Substitutions in a nanobody designed against an NAD(P)-binding domain-containing protein

The target, an NAD(P)-binding domain-containing protein from Actinomycetes: MSDTITIIGLGPMGQAMARAFVDAGHPVTVWNRTRSRADGLTGVTVADSVEGALAAGDIIVLSLTHYDAMYDILGPYRSRLMGKTLVNLSSDTPDRTREAAEWARAQGASFVTGGVMVPAPMIGTDSAYVY

The starting nanobody, numbered sequentially like the target: QVQLQESGGGLVQAGGSLRLSCAASGRTSFNRAMGWFRQAPGKEREFVAAINLDDGKRYDADSVKGRFAISRDNAKNTVYLQMNSLKPEDTAVYYCAAKLSRTTISEAQYYFYWGQGTQVTVSS

Folding the sequences together gives this model.
């Protein structure tokens, strides 16, 4: 059974992750504040709202510039995070990252930093690994 | 975690003044804004005032503009709400709240940390 993936944020890493998960056979939903960033992504479902995006996936990949964006996007829907796994690809200080993890866990979500994610070009190869 | 403790509520005659305080403790360096909301019986919680903790910019609801002023202690994680020219319509439980981002300052759903509230009662 393939995990259901939602990707929030469609900068270059988010788009690369979406393609890689689709190629690996996962159901993928995407959402981005600027919807046109989803143009040209094939094999994905484009959500019309954050709430719909969260409903669609068990694993929520956050490809955002700063953790402030995570709080602004997810904050109104924090009750929808129970049981989700949040994979945060955003960069910030170790202290800021720990606060974000505490925030996510308070909602009943698992929180994983991007250090465990494989870059999209390496997904599906024997040389793929997480650092 | 952040804990917020309100104080300064009470009973006051119409036209009077009160000053509310909200002391923040814990991992407060990540709060980007703090604000005040209020809820009267049978009504929805409404925005009162907020301050951006990075640049000090202040925001207030139209219903309190010119009468209430938010401020902060430069050395402390404490914000104040000075309430002047109080009206019976200001009677409510006042809640202090803090958020981890700077945007959408007037909307309660973006505030993560909340105090337990302090009662303000304005008699006619």
């Amino acid at each position: 059974m393939s995990d259901t993936i939602t990707i929030i944020g469609l900068g270059p890493m988010g788009q690369a992750m979406a393609r890689a998960f689709v190629d690996a056979g996962h159901p993928v939903t995407v959402w981005n504040r600027t919807r046109s960033r989803a143009d040209g992504l094939t094999g994905v479902t484009v959500a019309d709202s954050v709430e719909g995006a969260l409903a669609a996936g068990d694993i929520i990949v956050l490809s955002l510039t700063h953790y402030d964006a995570m709080y602004d996007i997810l904050g109104p829907y924090r009750s929808r995070l129970m049981g989700k796994t949040l994979v945060n690809l955003s960069s910030d200080t170790p202290d800021r990252t720990r606060e974000a993890a505490e925030w996510a866990r308070a909602q009943g979500a698992s929180f994983v930093t991007g250090g465990v994610m494989v870059p999209a070009p390496m997904i599906g190869t024997d040389s793929a690994y997480v650092y | 975690q952040v804990q917020l403790q309100e104080s300064g509520g009470g009973l006051v005659q119409a036209g009077g003044s009160l000053r509310l305080s909200c002391a923040a403790s814990g991992r407060t360096s990540f709060n980007r804004a703090m604000g005040w909301f209020r809820q009267a019986p049978g009504k929805e919680r409404e925005f009162v005032a907020a301050i951006n903790l990075d640049d000090g910019k202040r925001y207030d609801a139209d219903s309190v503009k010119g009468r209430f002023a938010i401020s902060r202690d430069n050395a402390k994680n404490t914000v104040y709400l000075q309430m002047n020219s109080l009206k019976p319509e200001d009677t409510a439980v006042y809640y202090c709240a803090a958020k981890l981002s700077r945007t959408t300052i007037s909307e309660a759903q973006y505030y993560f940390y909340w105090g337990q509230g302090t009662q303000v009662t304005v008699s006619s």

All structures and effects on binding described here were predicted by computer, and none was measured in a laboratory.

Round 1. Threonine in place of Phe112, in the binder's CDR3 loop, was predicted to be helpful. The starting nanobody could not be placed reliably on the target, whereas the variant settled with Thr112 against the target's helical Gly75. Glycine leaves the helix backbone exposed, so a small side chain may have let the loop approach more closely. Thr112 was carried forward.

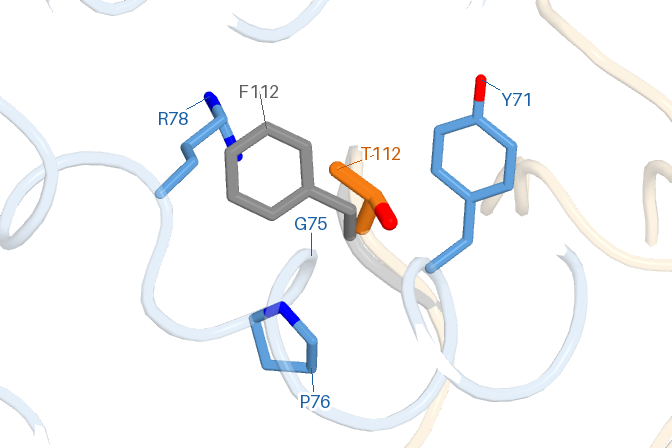
Threonine (orange) in place of Phe112 (gray), with the old binder laid onto the new pose and target residues Tyr71, Gly75, Pro76 and Arg78 in blue. In every panel, a dashed line is a polar contact in that particular model; the text counts only contacts that most of the models share.

Round 2. With tyrosine in place of Ser101 in CDR3, predicted affinity fell sharply from that of the best design so far. The serine had rested against the target's Asp68 and hydrogen-bonded to its Asp72, one helical turn away. The variant had no dependable binding arrangement, perhaps because the ring could not fit there. Ser101 stayed.

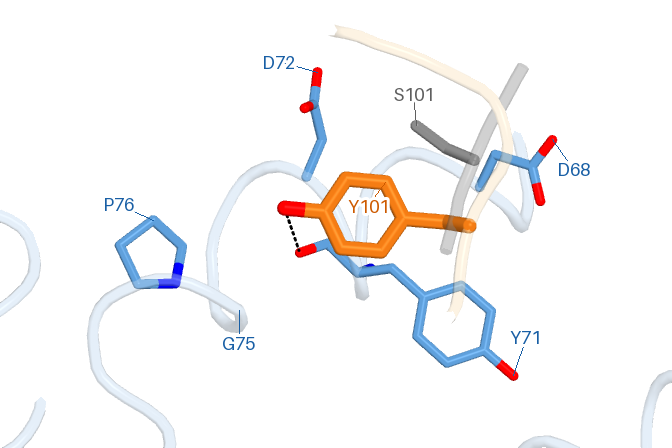
Tyrosine in place of Ser101, with target residues including Asp68, Tyr71 and Asp72.

Round 3. Arginine in place of Tyr113 in CDR3 was predicted to be harmful. The tyrosine had lain against the target's Arg78 and formed a hydrogen bond with its Trp103. With arginine, the nanobody's position became uncertain, plausibly because a second positive charge beside Arg78 replaced a well-fitting ring. Tyr113 was retained.

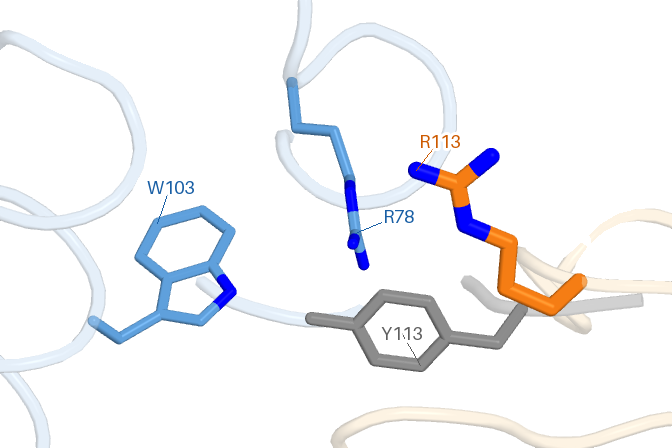
Arginine in place of Tyr113, with the target's Arg78 and Trp103.

Round 4. Isoleucine in place of Phe30 in CDR1 gave a better predicted binder. The phenylalanine had touched Glu99, Glu102 and Trp103 on one target helix, while isoleucine kept the Trp103 contact and reached the target's Tyr71. A compact hydrophobic side chain beside aromatic residues may have fitted better than a ring lying partly against carboxylates. Ile30 joined Thr112 in the best design so far.

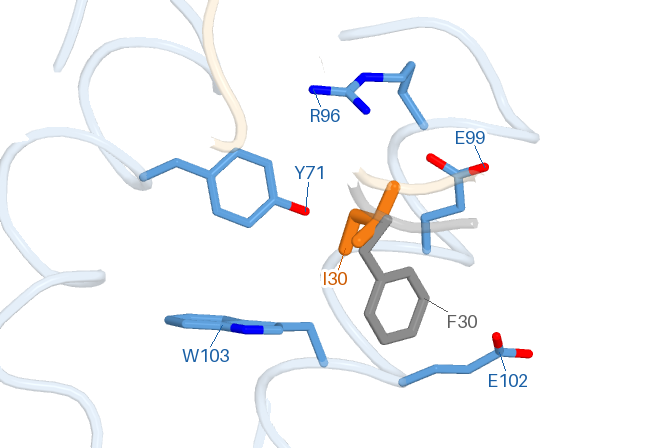
Isoleucine in place of Phe30, with target residues Tyr71, Arg96, Glu99, Glu102 and Trp103.

Round 5. Histidine in place of Ser101 was predicted to be very damaging. Where the binder's serine had fitted beside the target's Asp68 and Asp72, histidine yielded no credible complex. Histidine can also donate a hydrogen bond, so its bulk or geometry was a likelier problem than a lack of polarity. The substitution was dropped.

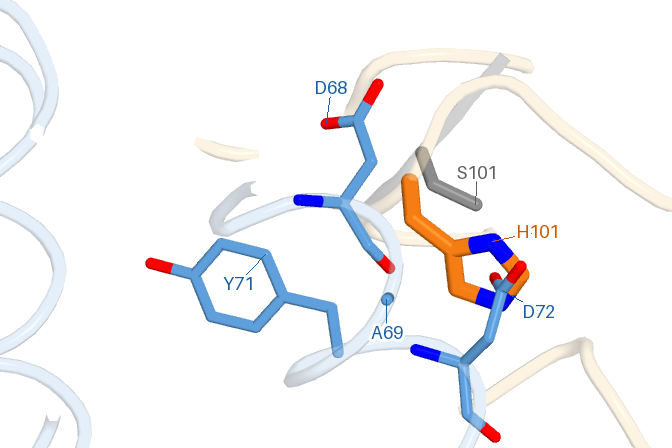
Histidine in place of Ser101, with the variant laid onto the earlier design's pose beside target residues Asp68, Ala69, Tyr71 and Asp72.

Round 6. With proline in place of Leu100 in CDR3, predicted affinity rose greatly. Leucine had contacted the target's Tyr71 and Trp103. Proline kept only Tyr71 of that pair, but its backbone formed a hydrogen bond with the target's Arg96. Elsewhere, the binder's Ile30 lost its contacts with both aromatic residues. Proline restricts the backbone, and holding the loop in a suitable shape may, together with the new bond, have outweighed the lost packing. Pro100 was carried forward with Ile30 and Thr112.

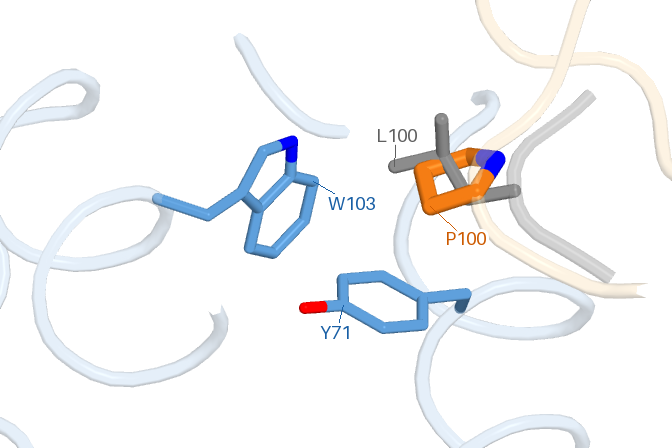
Proline in place of Leu100, with the target's Tyr71 and Trp103.

Round 7. Leucine in place of Tyr113 made a much poorer predicted binder. Tyrosine had engaged the target's Arg78 and Trp103, but leucine, lacking both ring and hydroxyl, found no lasting partner. The binder's Gln1 also lost its hydrogen bond to target Gln107. New contacts from binder residues Ile30, Thr104 and Thr112 to target residues Trp103, Asp72 and Arg78, respectively, apparently did not compensate. Tyr113 stayed.

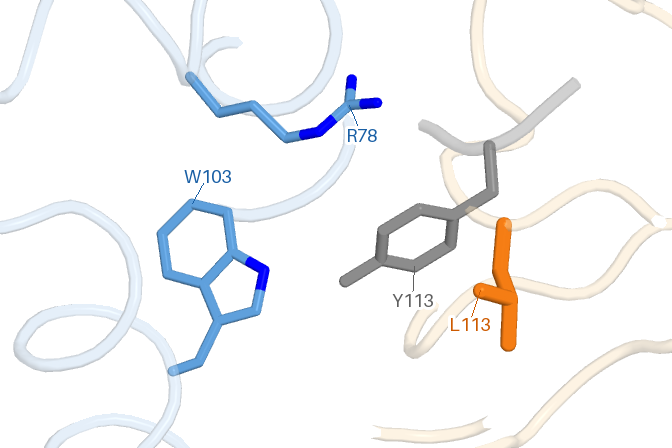
Leucine in place of Tyr113, with target residues Arg78 and Trp103.

Round 8. Tyrosine in place of Arg102 in CDR3 was predicted to be severely harmful. The arginine had formed a salt bridge with the target's Asp68, although it also sat near the target's positively charged Arg96. The neutral variant could not be positioned with confidence, suggesting that the bridge was worth more than relief from that repulsion. Arg102 was kept.

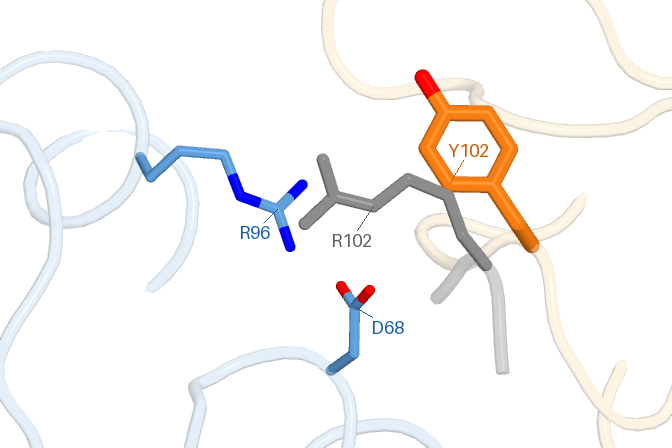
Tyrosine in place of Arg102, with the target's Asp68 and Arg96.

Round 9. With tyrosine in place of Lys99 in CDR3, predicted affinity fell steeply. Lysine had formed a salt bridge with the target's Asp72, and no reliable complex emerged without it. A rigid, uncharged ring was probably a poor substitute for a flexible chain delivering positive charge to that carboxylate. Lys99 remained.

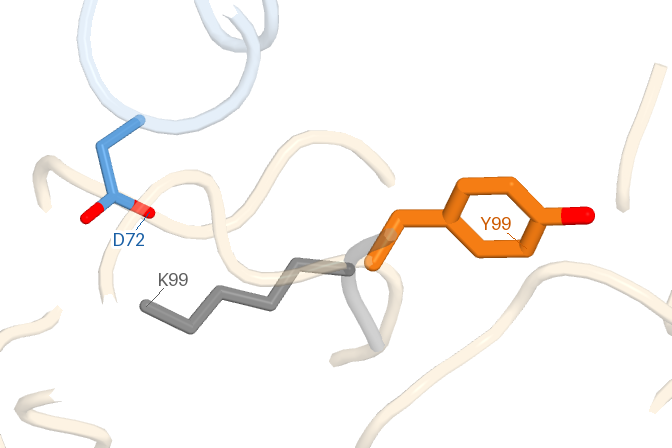
Tyrosine in place of Lys99, with the variant laid onto the earlier design's pose and the target's Asp72 shown.

Round 10. Glutamate in place of Thr104 in CDR3 was predicted to be tolerated, with essentially no change. Threonine had hydrogen-bonded to the target's Asp72, whereas glutamate simply lay against it. The contacts did not explain why losing a bond and adding a like charge cost so little, though the binder's other links to Asp72 may have sufficed. The best design so far kept Thr104.

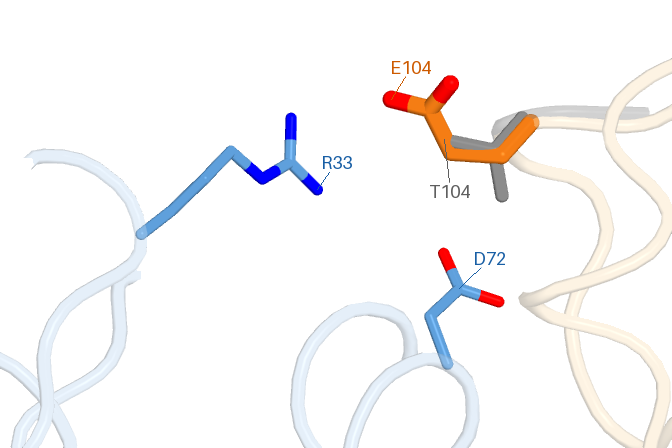
Glutamate in place of Thr104, with target residues Arg33 and Asp72.

Round 11. Arginine in place of Lys99 was predicted to be highly damaging. It preserved the charge that had paired lysine with the target's Asp72, yet the nanobody no longer had a well-defined position. Taken with the tyrosine result, this suggested that the site needed lysine's slim shape as well as its charge. The substitution was discarded.

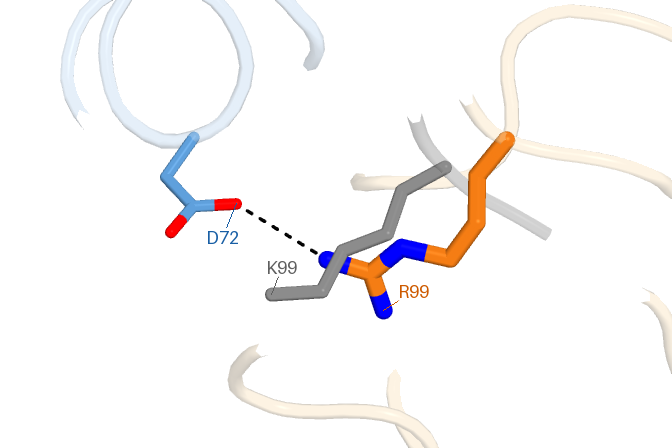
Arginine in place of Lys99, with the target's Asp72.

Round 12. Histidine in place of Arg32 in CDR1 produced a far poorer predicted binder. The arginine had lain against the target's Arg96, despite their like charges, and formed a salt bridge with its Glu99. Histidine only grazed those residues, probably because it is shorter and mostly neutral. The binder's Ile30 regained contact with target Trp103, but that did not rescue the variant, and Arg32 stayed.

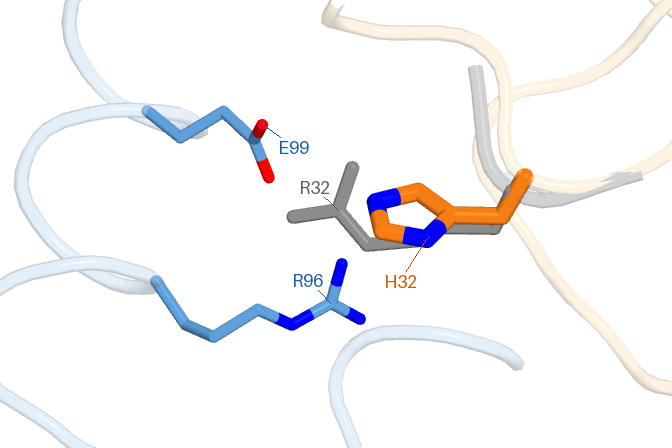
Histidine in place of Arg32, with target residues Arg96 and Glu99.

Round 13. With aspartate in place of Tyr113, predicted affinity fell by a wide margin. Aspartate formed a salt bridge with the target's Arg78, but tyrosine's packing there and its hydrogen bond to target Trp103 were gone. The binder's Ile30 shifted from target Glu99 to Tyr71 and Trp103, and binder Arg102 added packing against target Asp68. Even a complementary charge seemed unable to replace the ring and hydroxyl, so Tyr113 was kept.

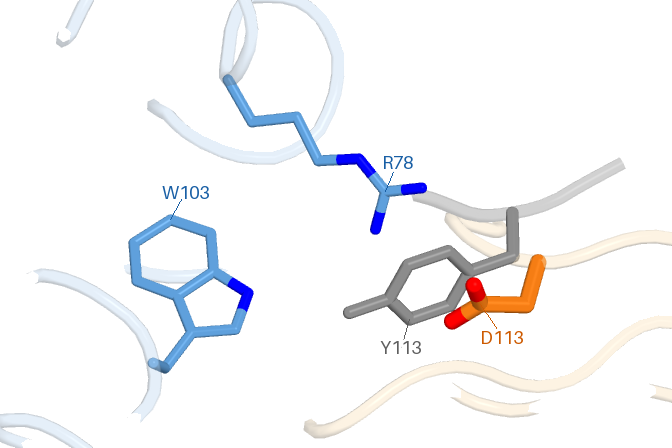
Aspartate in place of Tyr113, with the target's Arg78 and Trp103.

Round 14. Proline in place of Arg32 was predicted to be very harmful. Arginine had contacted the target's Arg96 and Glu99, while the variant gave no trustworthy binding geometry. As with histidine, loss of the salt bridge to Glu99 was a likely cause, and proline may also have distorted CDR1. Arg32 was retained.

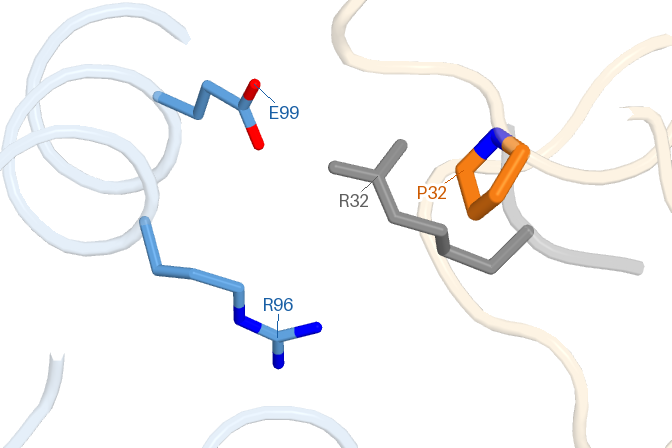
Proline in place of Arg32, with the target's Arg96 and Glu99.

Round 15. Histidine in place of Arg102 gave a much poorer predicted binder. Arginine had paired with the target's Asp68, but with histidine the whole placement became doubtful. Although polar, histidine probably had neither the reach nor the steady positive charge to sustain that salt bridge. The best design so far was unchanged.

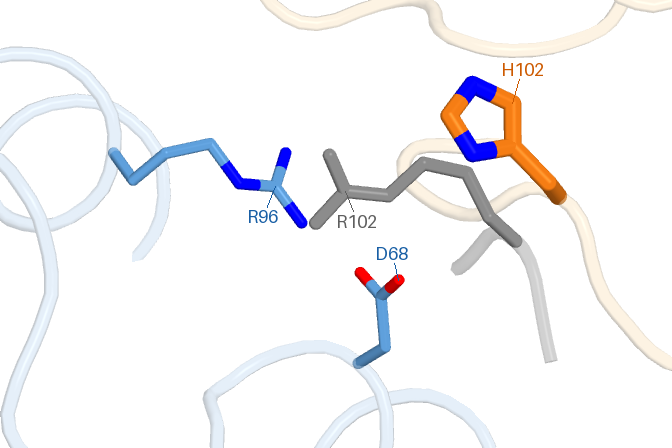
Histidine in place of Arg102, with target residues Asp68 and Arg96.

Round 16. Proline in place of Arg102 was predicted to be strongly damaging. It offered no charge to pair with the target's Asp68, and no convincing complex was found. A backbone restriction may have contributed, but the missing salt bridge was the simplest explanation shared with tyrosine and histidine. Arg102 again stayed.

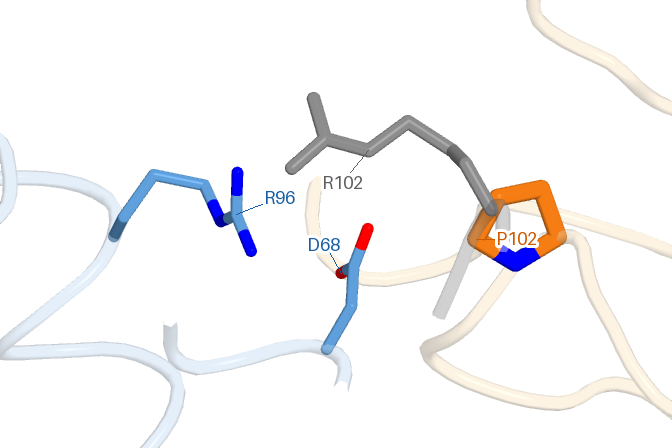
Proline in place of Arg102, with the target's Asp68 and Arg96.

Round 17. With threonine in place of Ser101, predicted affinity fell sharply. Threonine has a hydroxyl like the one with which serine could bond to the target's Asp72, yet the variant could not be placed reliably. Together with the tyrosine and histidine results, this suggested that the space beside target Asp68 and Asp72 was too tight for even an added methyl group. Ser101 was kept.

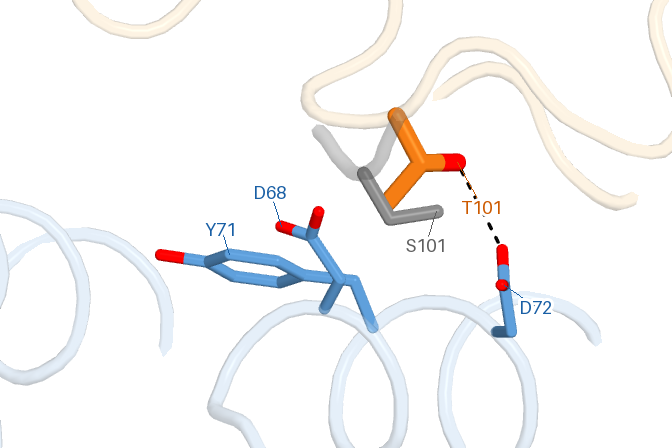
Threonine in place of Ser101, with target residues Asp68, Tyr71 and Asp72.

Round 18. Tyrosine in place of Arg27 in CDR1 was predicted to be severely harmful. The arginine had made a salt bridge with the target's helical Glu102, and the variant lacked a dependable position on the target. Loss of the charge pair was a plausible cause, though one substitution could not separate charge from shape. Arg27 remained.

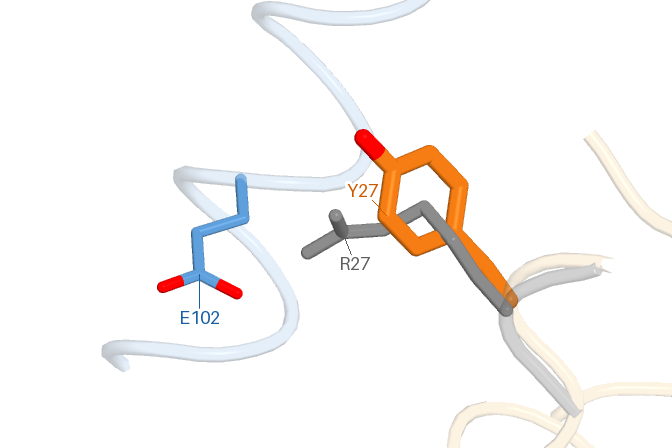
Tyrosine in place of Arg27, with the variant laid onto the earlier design's pose and the target's Glu102 shown.

The best design overall came from round 6 and carried isoleucine in place of Phe30, proline in place of Leu100 and threonine in place of Phe112. It was a far better predicted binder than the starting nanobody, although its interface was modelled with only moderate confidence.

Its sequence: QVQLQESGGGLVQAGGSLRLSCAASGRTSINRAMGWFRQAPGKEREFVAAINLDDGKRYDADSVKGRFAISRDNAKNTVYLQMNSLKPEDTAVYYCAAKPSRTTISEAQYYTYWGQGTQVTVSS

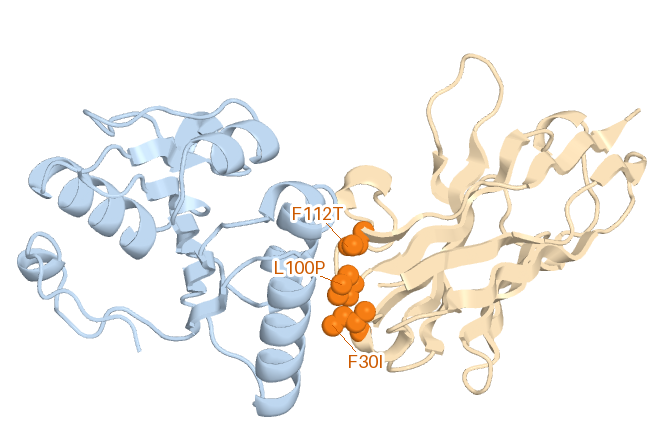
The whole final complex, with the target in pale blue, the binder in pale orange and the side chains that differ from the start as orange spheres.

The predictions favored a binder that met the acidic residues of the target's helices with well-placed positive charges. The binder's Arg27, Arg32, Lys99 and Arg102 paired with the target's Glu102, Glu99, Asp72 and Asp68, respectively. Every replacement tried at these positions greatly lowered predicted affinity, even arginine for lysine. Target Asp72 also accepted hydrogen bonds from the binder's Ser101, Thr103 and Thr104. Position 101 appeared to need a very small polar side chain, whereas position 104 tolerated glutamate.

Around these charges, the predictions favored tyrosine at binder position 113, reaching the target's Arg78 and Trp103, and proline at position 100, beside its Tyr71 and Arg96. They also preferred smaller side chains to phenylalanine at binder positions 112 and 30, where threonine lay against target Gly75 and isoleucine ended up against target Glu99. The binder's Tyr110 contacted the target's Arg33 and Asp72, and framework Gln1 contacted its Ala106 and Gln107, but like Thr103 these were never varied.

The changes to avoid, on these predictions, were removing or reshaping the salt-bridging side chains, enlarging the binder's Ser101, and exchanging its Tyr113 for an aliphatic or charged residue, even one that made a new salt bridge.